Our target is a group-specific protein from Lysinibacillus, or possibly one domain of it. The site is largely helical, with a neighbouring loop, and mixes charged side chains with hydrophobic ones. The binder is a nanobody, and both chains are numbered sequentially.

Target sequence: MLNIAIDEMKVEEIVREEAQKKVERAIIQHTLWDMNELSRQVCMSIPFIKDHFFYNEDFPKFKVGSKWLMPAQEAHDYVVKWLKRQSKQ

Starting nanobody: QVQLQESGGGSVQAGGSLRLSCVASGSIVSLLTMDWYRQAPGKQRELVAGIFSYGGTYYGDFVKGRFTISRDNAKNTVYLQMDSLKPEDTAVYYCAADRYGIYEPYTDYWGHGTQVTVSS

Co-folded model of the target and the binder:
Amino acid sequence: MLNIAIDEMKVEEIVREEAQKKVERAIIQHTLWDMNELSRQVCMSIPFIKDHFFYNEDFPKFKVGSKWLMPAQEAHDYVVKWLKRQSKQ
Amino acid sequence: QVQLQESGGGSVQAGGSLRLSCVASGSIVSLLTMDWYRQAPGKQRELVAGIFSYGGTYYGDFVKGRFTISRDNAKNTVYLQMDSLKPEDTAVYYCAADRYGIYEPYTDYWGHGTQVTVSS
């Protein structure tokens, strides 16, 4: 019991540290999105996002346990550029 | 309006290196990306590399780690470091910029290009 709680607290601390690093690198980032928020913001279903660009190496995301978090401005900019590339083809 | 000016092109022997520069001026606050494209005679223009305003980078498949894009925000300048150059890299290299906005659905701004020639 205590080992499970301790492991979860360590994971949350690591997530917090990684999120701070990501924010510092992306000086314009002020908000994080989870997968549901990404879906709402870009007006695409989660299966569509996963099938088309989410797992691209260059898509800005990081994982915390079973949860994906995205820097909001970076994810927005990526999706806009991705859409522009699709319409040019 | 946005003006893009490339520099740093020239001739080099195979295996050599060049660094291209692109300076952006004008209404640059809303730029989404700055990109490098290239076009060899008789071929279609192709993406070489690009960089988002937030700093994320992407590369054309043929680059294979030989080229590196970077940016100096203070100078509004994007660089393309080209290493291990091959004769097939010979082309005119163009700087391009996309901006945000619903009024401009296509790549909006192009430089005049700079020639890169790689001799064997």

Every structure here is predicted, and every outcome is computed from those structures rather than measured. Changes are always in the binder, and each mutant is compared with the parent, the best design so far.

## Mutant 1: T33Y/D35E/Y54I/Y106K

In the binder, Thr33 hydrogen-bonds to target Lys81, and Asp35 forms a salt bridge with it. Tyr54 rests against target Glu74 and Asp77, while Tyr106 grazes Lys88. The mutant underperforms in silico and has no reliable pose. Crowding around Lys81 is one possible cause.

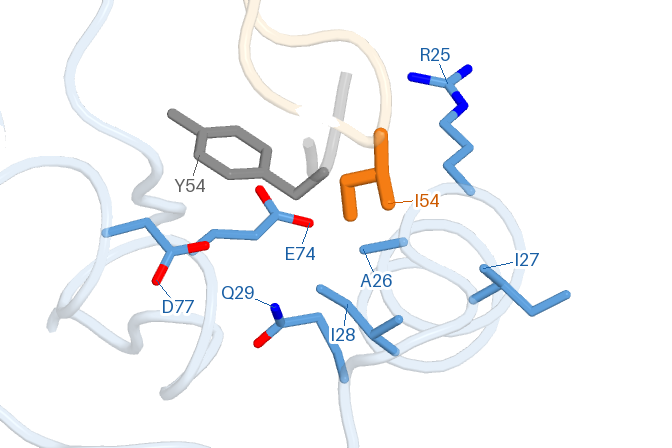
Y54I overlaid on the parent's pose near target Glu74 and Asp77, with the old side chain gray, the new one orange and target residues blue. These views use one predicted model apiece and draw its polar contacts as dashes; the text goes by what most predictions agree on, which may be fewer bonds.

## Mutant 2: D98E/E104S

In CDR3, Asp98 pairs with target Lys81 and Lys88, and Glu104 has a backbone hydrogen bond to Lys84. The modelled interface deteriorates, leaving the placement uncertain. Lengthening one acid and removing another may suit these lysines poorly.

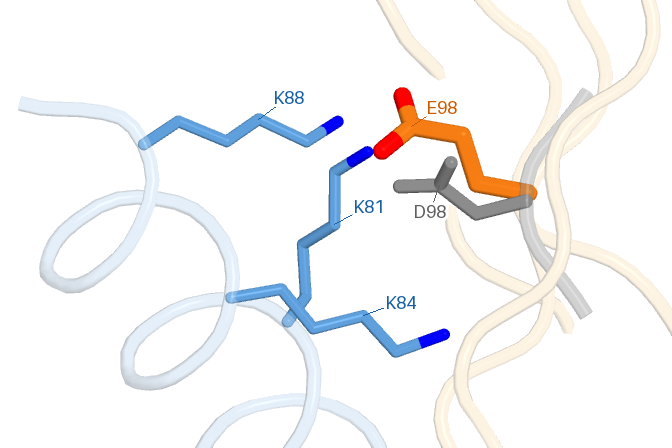
D98E overlaid on the parent's pose, with target Lys81, Lys84 and Lys88.

## Mutant 3: Y54R/R99D

Binder Tyr54 lies against two target acids, and binder Arg99 has a backbone hydrogen bond to target Lys84. The pair is predicted to be harmful. Both new charges look complementary, but no dependable pose emerges to explain the loss.

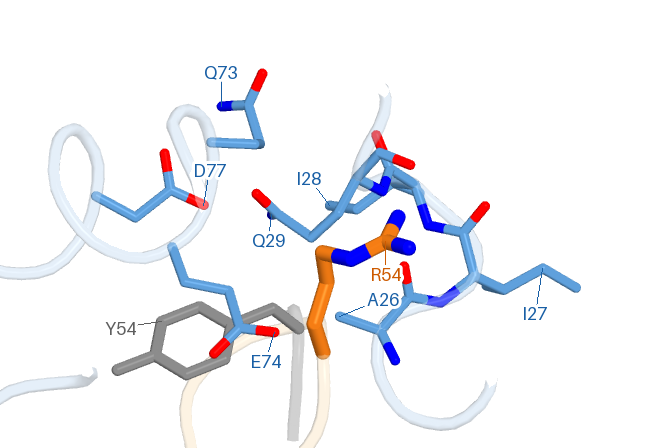
Y54R overlaid on the parent's pose, near target Glu74 and Asp77.

## Mutant 4: L32M/F52S/Y106L/T107S

Binder Leu32 and Phe52 both contact target Asp77 and Lys81, with Leu32 also reaching Val80 and Phe52 reaching Tyr78. Tyr106 brushes target Lys88, to which Thr107 hydrogen-bonds. The modelled interaction gets weaker, and the docking is unresolved. Losing the Phe52 ring may contribute, since serine covers far less surface.

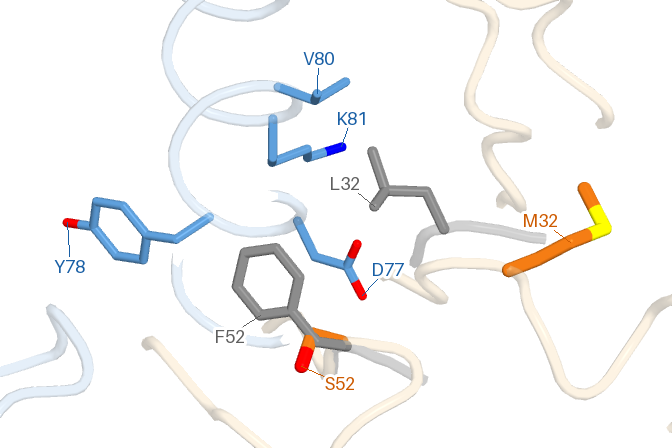
F52S and L32M overlaid on the parent's pose, with target Asp77, Tyr78, Val80 and Lys81.

## Mutant 5: T33W

Thr33, in CDR1, both nestles against target Lys81 and hydrogen-bonds to it. Tryptophan here underperforms in silico, without a settled pose. It lacks the hydroxyl and is probably too bulky, as tyrosine may have been earlier.

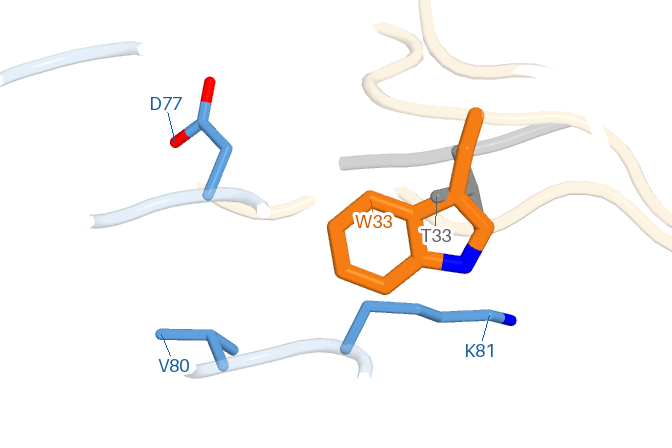
T33W beside target Asp77, Val80 and Lys81.

## Mutant 6: F52Y/R99Q

Binder Phe52 sits among target Asp77, Tyr78 and Lys81, while Arg99 has its backbone bond to Lys84. The modelled interface deteriorates and cannot be placed with confidence. The added hydroxyl may fit badly, though the loss of arginine could matter too.

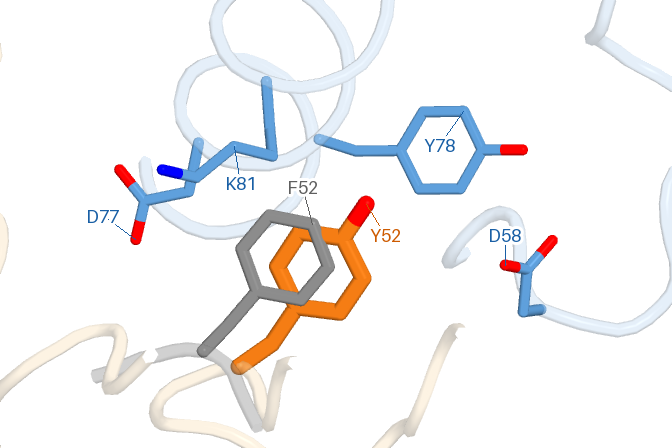
F52Y among target Asp77, Tyr78 and Lys81.

## Mutant 7: Y54E/Y100N

These binder tyrosines both lean on the target, Tyr54 on Glu74 and Asp77, and Tyr100 on His76. Replacing them is predicted to be harmful, and no clear pose results. Two rings disappear, and the new glutamate may be repelled by the target's acids.

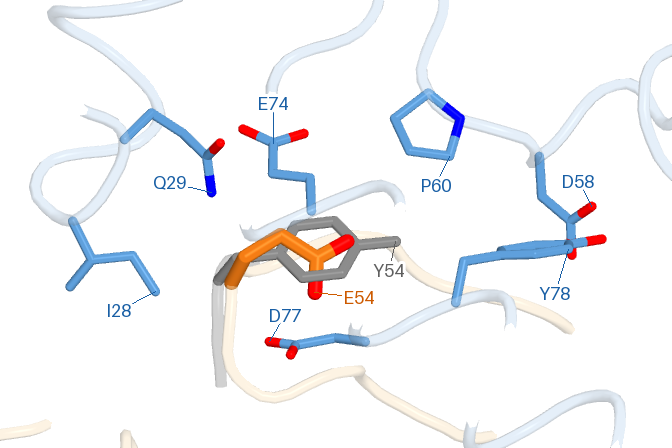
Y54E overlaid on the parent's pose, near target Glu74, Asp77 and Tyr78.

## Mutant 8: Y58S/Y100H

Tyr58, in CDR2, only skims target Asp58, Lys81 and Arg85, while binder Tyr100 meets target His76. The modelled interaction gets weaker. The pose is uncertain, but smaller side chains may leave too little packing.

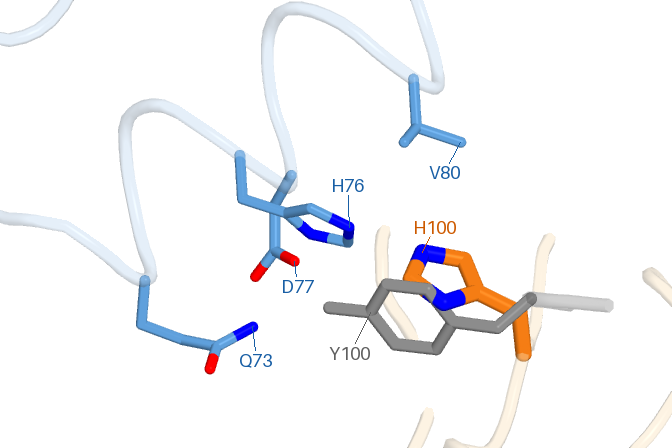
Y100H near target Gln73, His76, Asp77 and Val80.

## Mutant 9: Y58F/D98N/P105L/Y106W

Binder Asp98 bridges target Lys81 and Lys88. The other three touch the target lightly: Tyr58 at Asp58, Lys81 and Arg85, Pro105 at Lys84 and Ser87, and Tyr106 at Lys88. This combination underperforms in silico and yields no trustworthy pose. Neutral asparagine cannot form salt bridges, and losing proline may loosen CDR3.

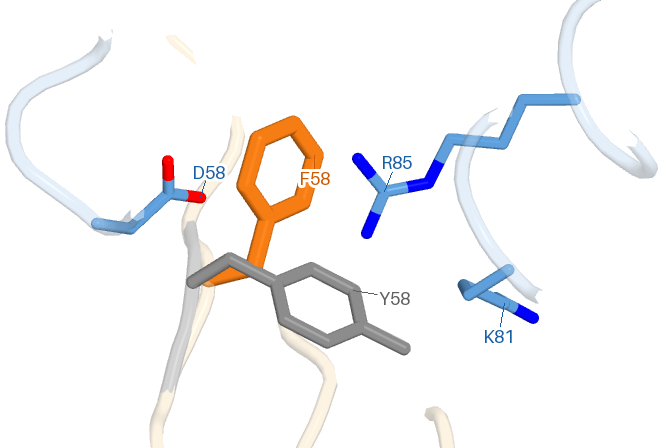
Y58F overlaid on the parent's pose, with target Asp58, Lys81 and Arg85.

## Mutant 10: Y54R

Now binder Tyr54, which lies on target Glu74 and Asp77, changes alone. The modelled interface deteriorates, with no firm placement. The ring's packing apparently offers something that an opposite charge cannot replace.

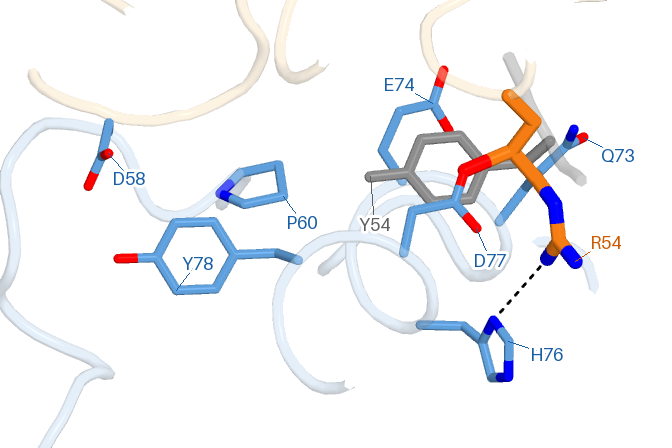
Y54R near target Glu74, Asp77 and Tyr78.

## Mutant 11: Y58F/Y106W

Binder Tyr58 grazes target Asp58, Lys81 and Arg85, and Tyr106 grazes Lys88. The mutant outperforms the parent in silico and takes its place.

Phe58 now packs against target Lys81 and Arg85, and Trp106 against Val80 and Lys84, although binder Leu32 lets go of Val80. The rings probably benefit from covering valine and the hydrocarbon stems of the basic residues. Mutant 9 also had both changes, so its deficit traces to D98N, P105L or the two together.

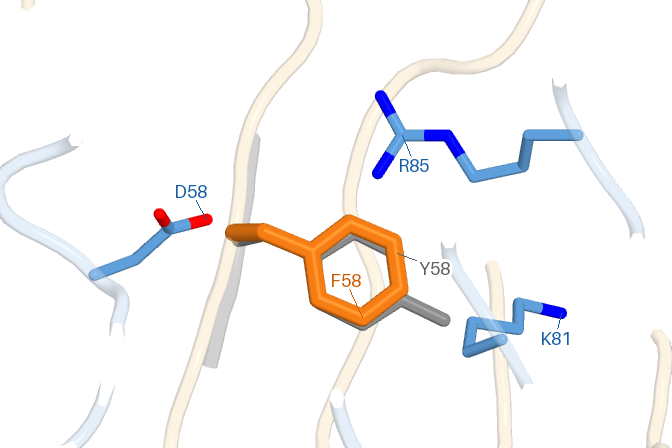
Y58F with target Asp58, Lys81 and Arg85.

## Mutant 12: I28T/Y100R

Binder Ile28 has no lasting target contact, and Tyr100 now rests on target Val80. The modelled interaction gets much weaker, and the pose becomes unreliable. Ile28 might support the shape of CDR1, or arginine might fit poorly in this setting.

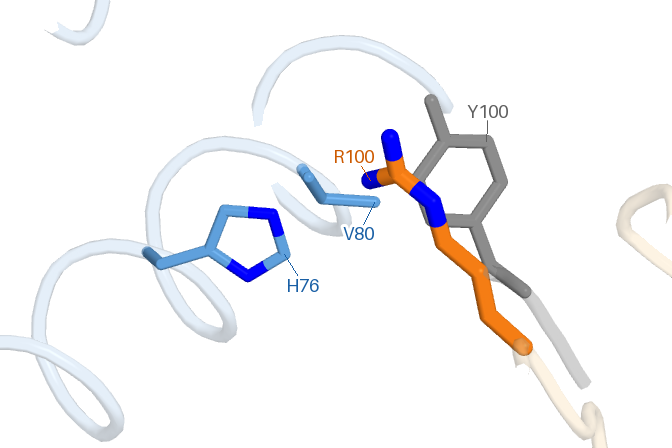
Y100R overlaid on the parent's pose, near target His76 and Val80.

## Mutant 13: Y54Q/F58L/Y100S/W106Y

Four binder aromatics change: Tyr54 on target Glu74 and Asp77, Phe58 on Lys81 and Arg85, Tyr100 on Val80, and Trp106 on Val80 and Lys84. The set is predicted to be very harmful, with no convincing pose. Three rings vanish and one shrinks, which likely strips away much of the packing.

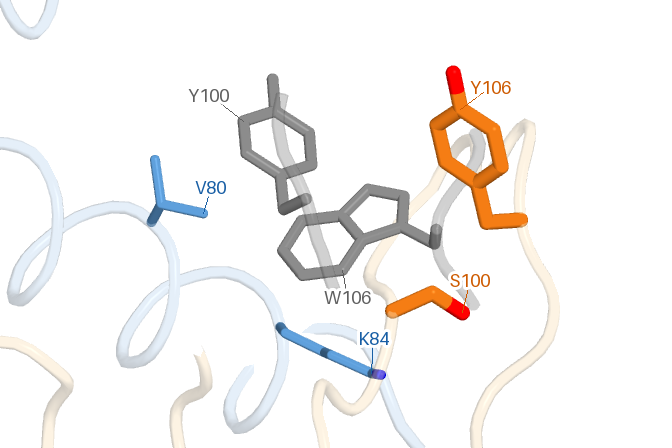
W106Y and Y100S overlaid on the parent's pose, with target Val80 and Lys84.

## Mutant 14: L32I/T57K/Y100R/D108E

Binder Leu32 contacts target Asp77 and Lys81, and Thr57 brushes target Asp58. Tyr100 lies on target Val80, and Asp108 pairs with Lys84. The modelled interface improves, and all four changes carry forward.

Arg100 forms a salt bridge with target Asp77 and leans on Gln73, while Glu108 pairs with Lys88. Ile32 keeps only Asp77, and Lys57 still just brushes Asp58. Binder Phe52 and Tyr54 both leave Asp77, with Tyr54 gaining target Pro60 and a hydrogen bond to the Asp58 backbone. Better charge pairing may explain the gain, though no change is isolated. Given mutant 12, the effect of Y100R seems to depend on the accompanying changes.

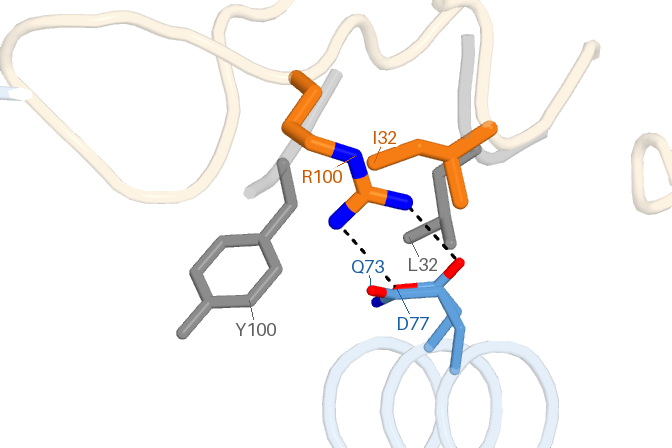
Y100R and L32I with target Gln73 and Asp77, the old binder overlaid on the new pose.

## Mutant 15: S30G

Ser30, in CDR1, has no consistent contact with the target. The change is predicted to be helpful, giving us a new parent. Gly30 makes no consistent contact either, so contacts do not explain the gain. Glycine may let the loop adopt a more suitable shape.

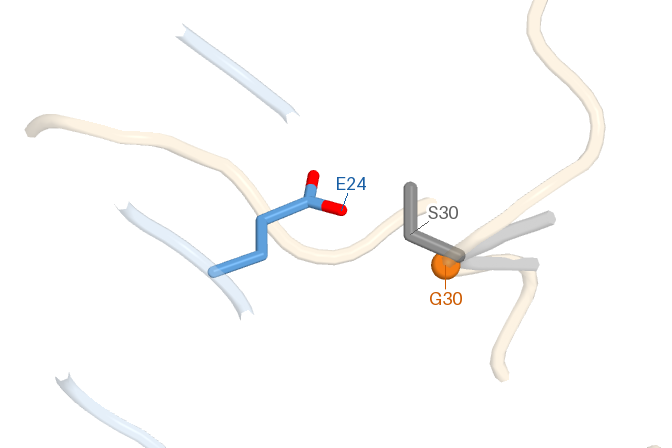
S30G near target Glu24, the old binder overlaid on the new pose.

## Mutant 16: Y54D/D98G

Binder Tyr54 hydrogen-bonds to the target's Asp58 backbone and rests on Pro60 and Glu74. Binder Asp98 now pairs with target Lys81 and Lys84. The modelled interaction gets far weaker, and no credible pose remains. Likely costs are the lost ring, an acid facing acids, and two missing salt bridges.

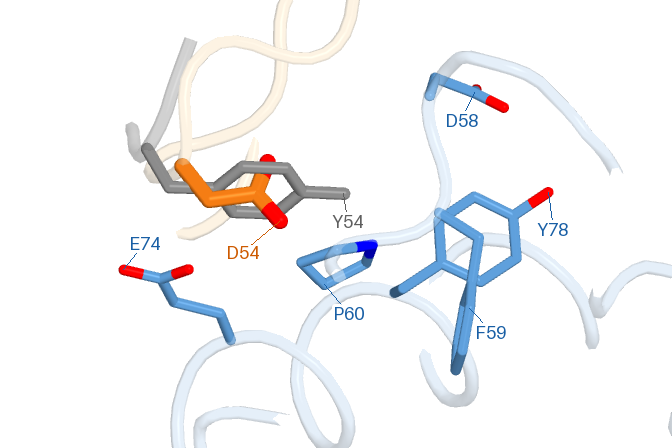
Y54D overlaid on the parent's pose, near target Asp58, Pro60 and Glu74.

## What this target wants

The best design is mutant 15, carrying S30G/L32I/T57K/Y58F/Y100R/Y106W/D108E. It far outperforms the starting nanobody in silico, though its predicted interface is only moderately confident.

Final sequence: QVQLQESGGGSVQAGGSLRLSCVASGSIVGLITMDWYRQAPGKQRELVAGIFSYGGKFYGDFVKGRFTISRDNAKNTVYLQMDSLKPEDTAVYYCAADRRGIYEPWTEYWGHGTQVTVSS

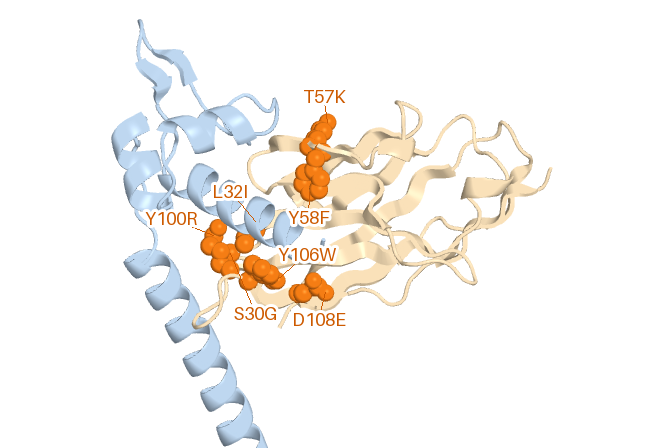
The final complex, with the target pale blue, the binder pale orange and side chains that differ from the start as orange spheres.

The predictions favor meeting the target's lysines with acids. Binder Asp35 and Asp98 engage Lys81, helped by the small, polar Thr33, while Asp98 and Glu108 share Lys84, and Glu108 also reaches Lys88. Binder Arg100 complements target Asp77, though it appears in a gain only alongside other changes.

Around those charges, the models favor rings on the binder: Phe52 on target Tyr78 and Lys81, Tyr54 on Pro60 and Glu74, Phe58 on Arg85, and Trp106 on Val80 and Lys84. Binder Ile32 and Ile102 add packing against target Asp77 and Gln20, respectively, and glycine is preferred to serine at binder position 30.

They argue against bulk at binder position 33 and against trading Tyr54 for a charge. Every mutant that alters binder Phe52 or Asp98 also underperforms in silico, although neither is ever changed alone.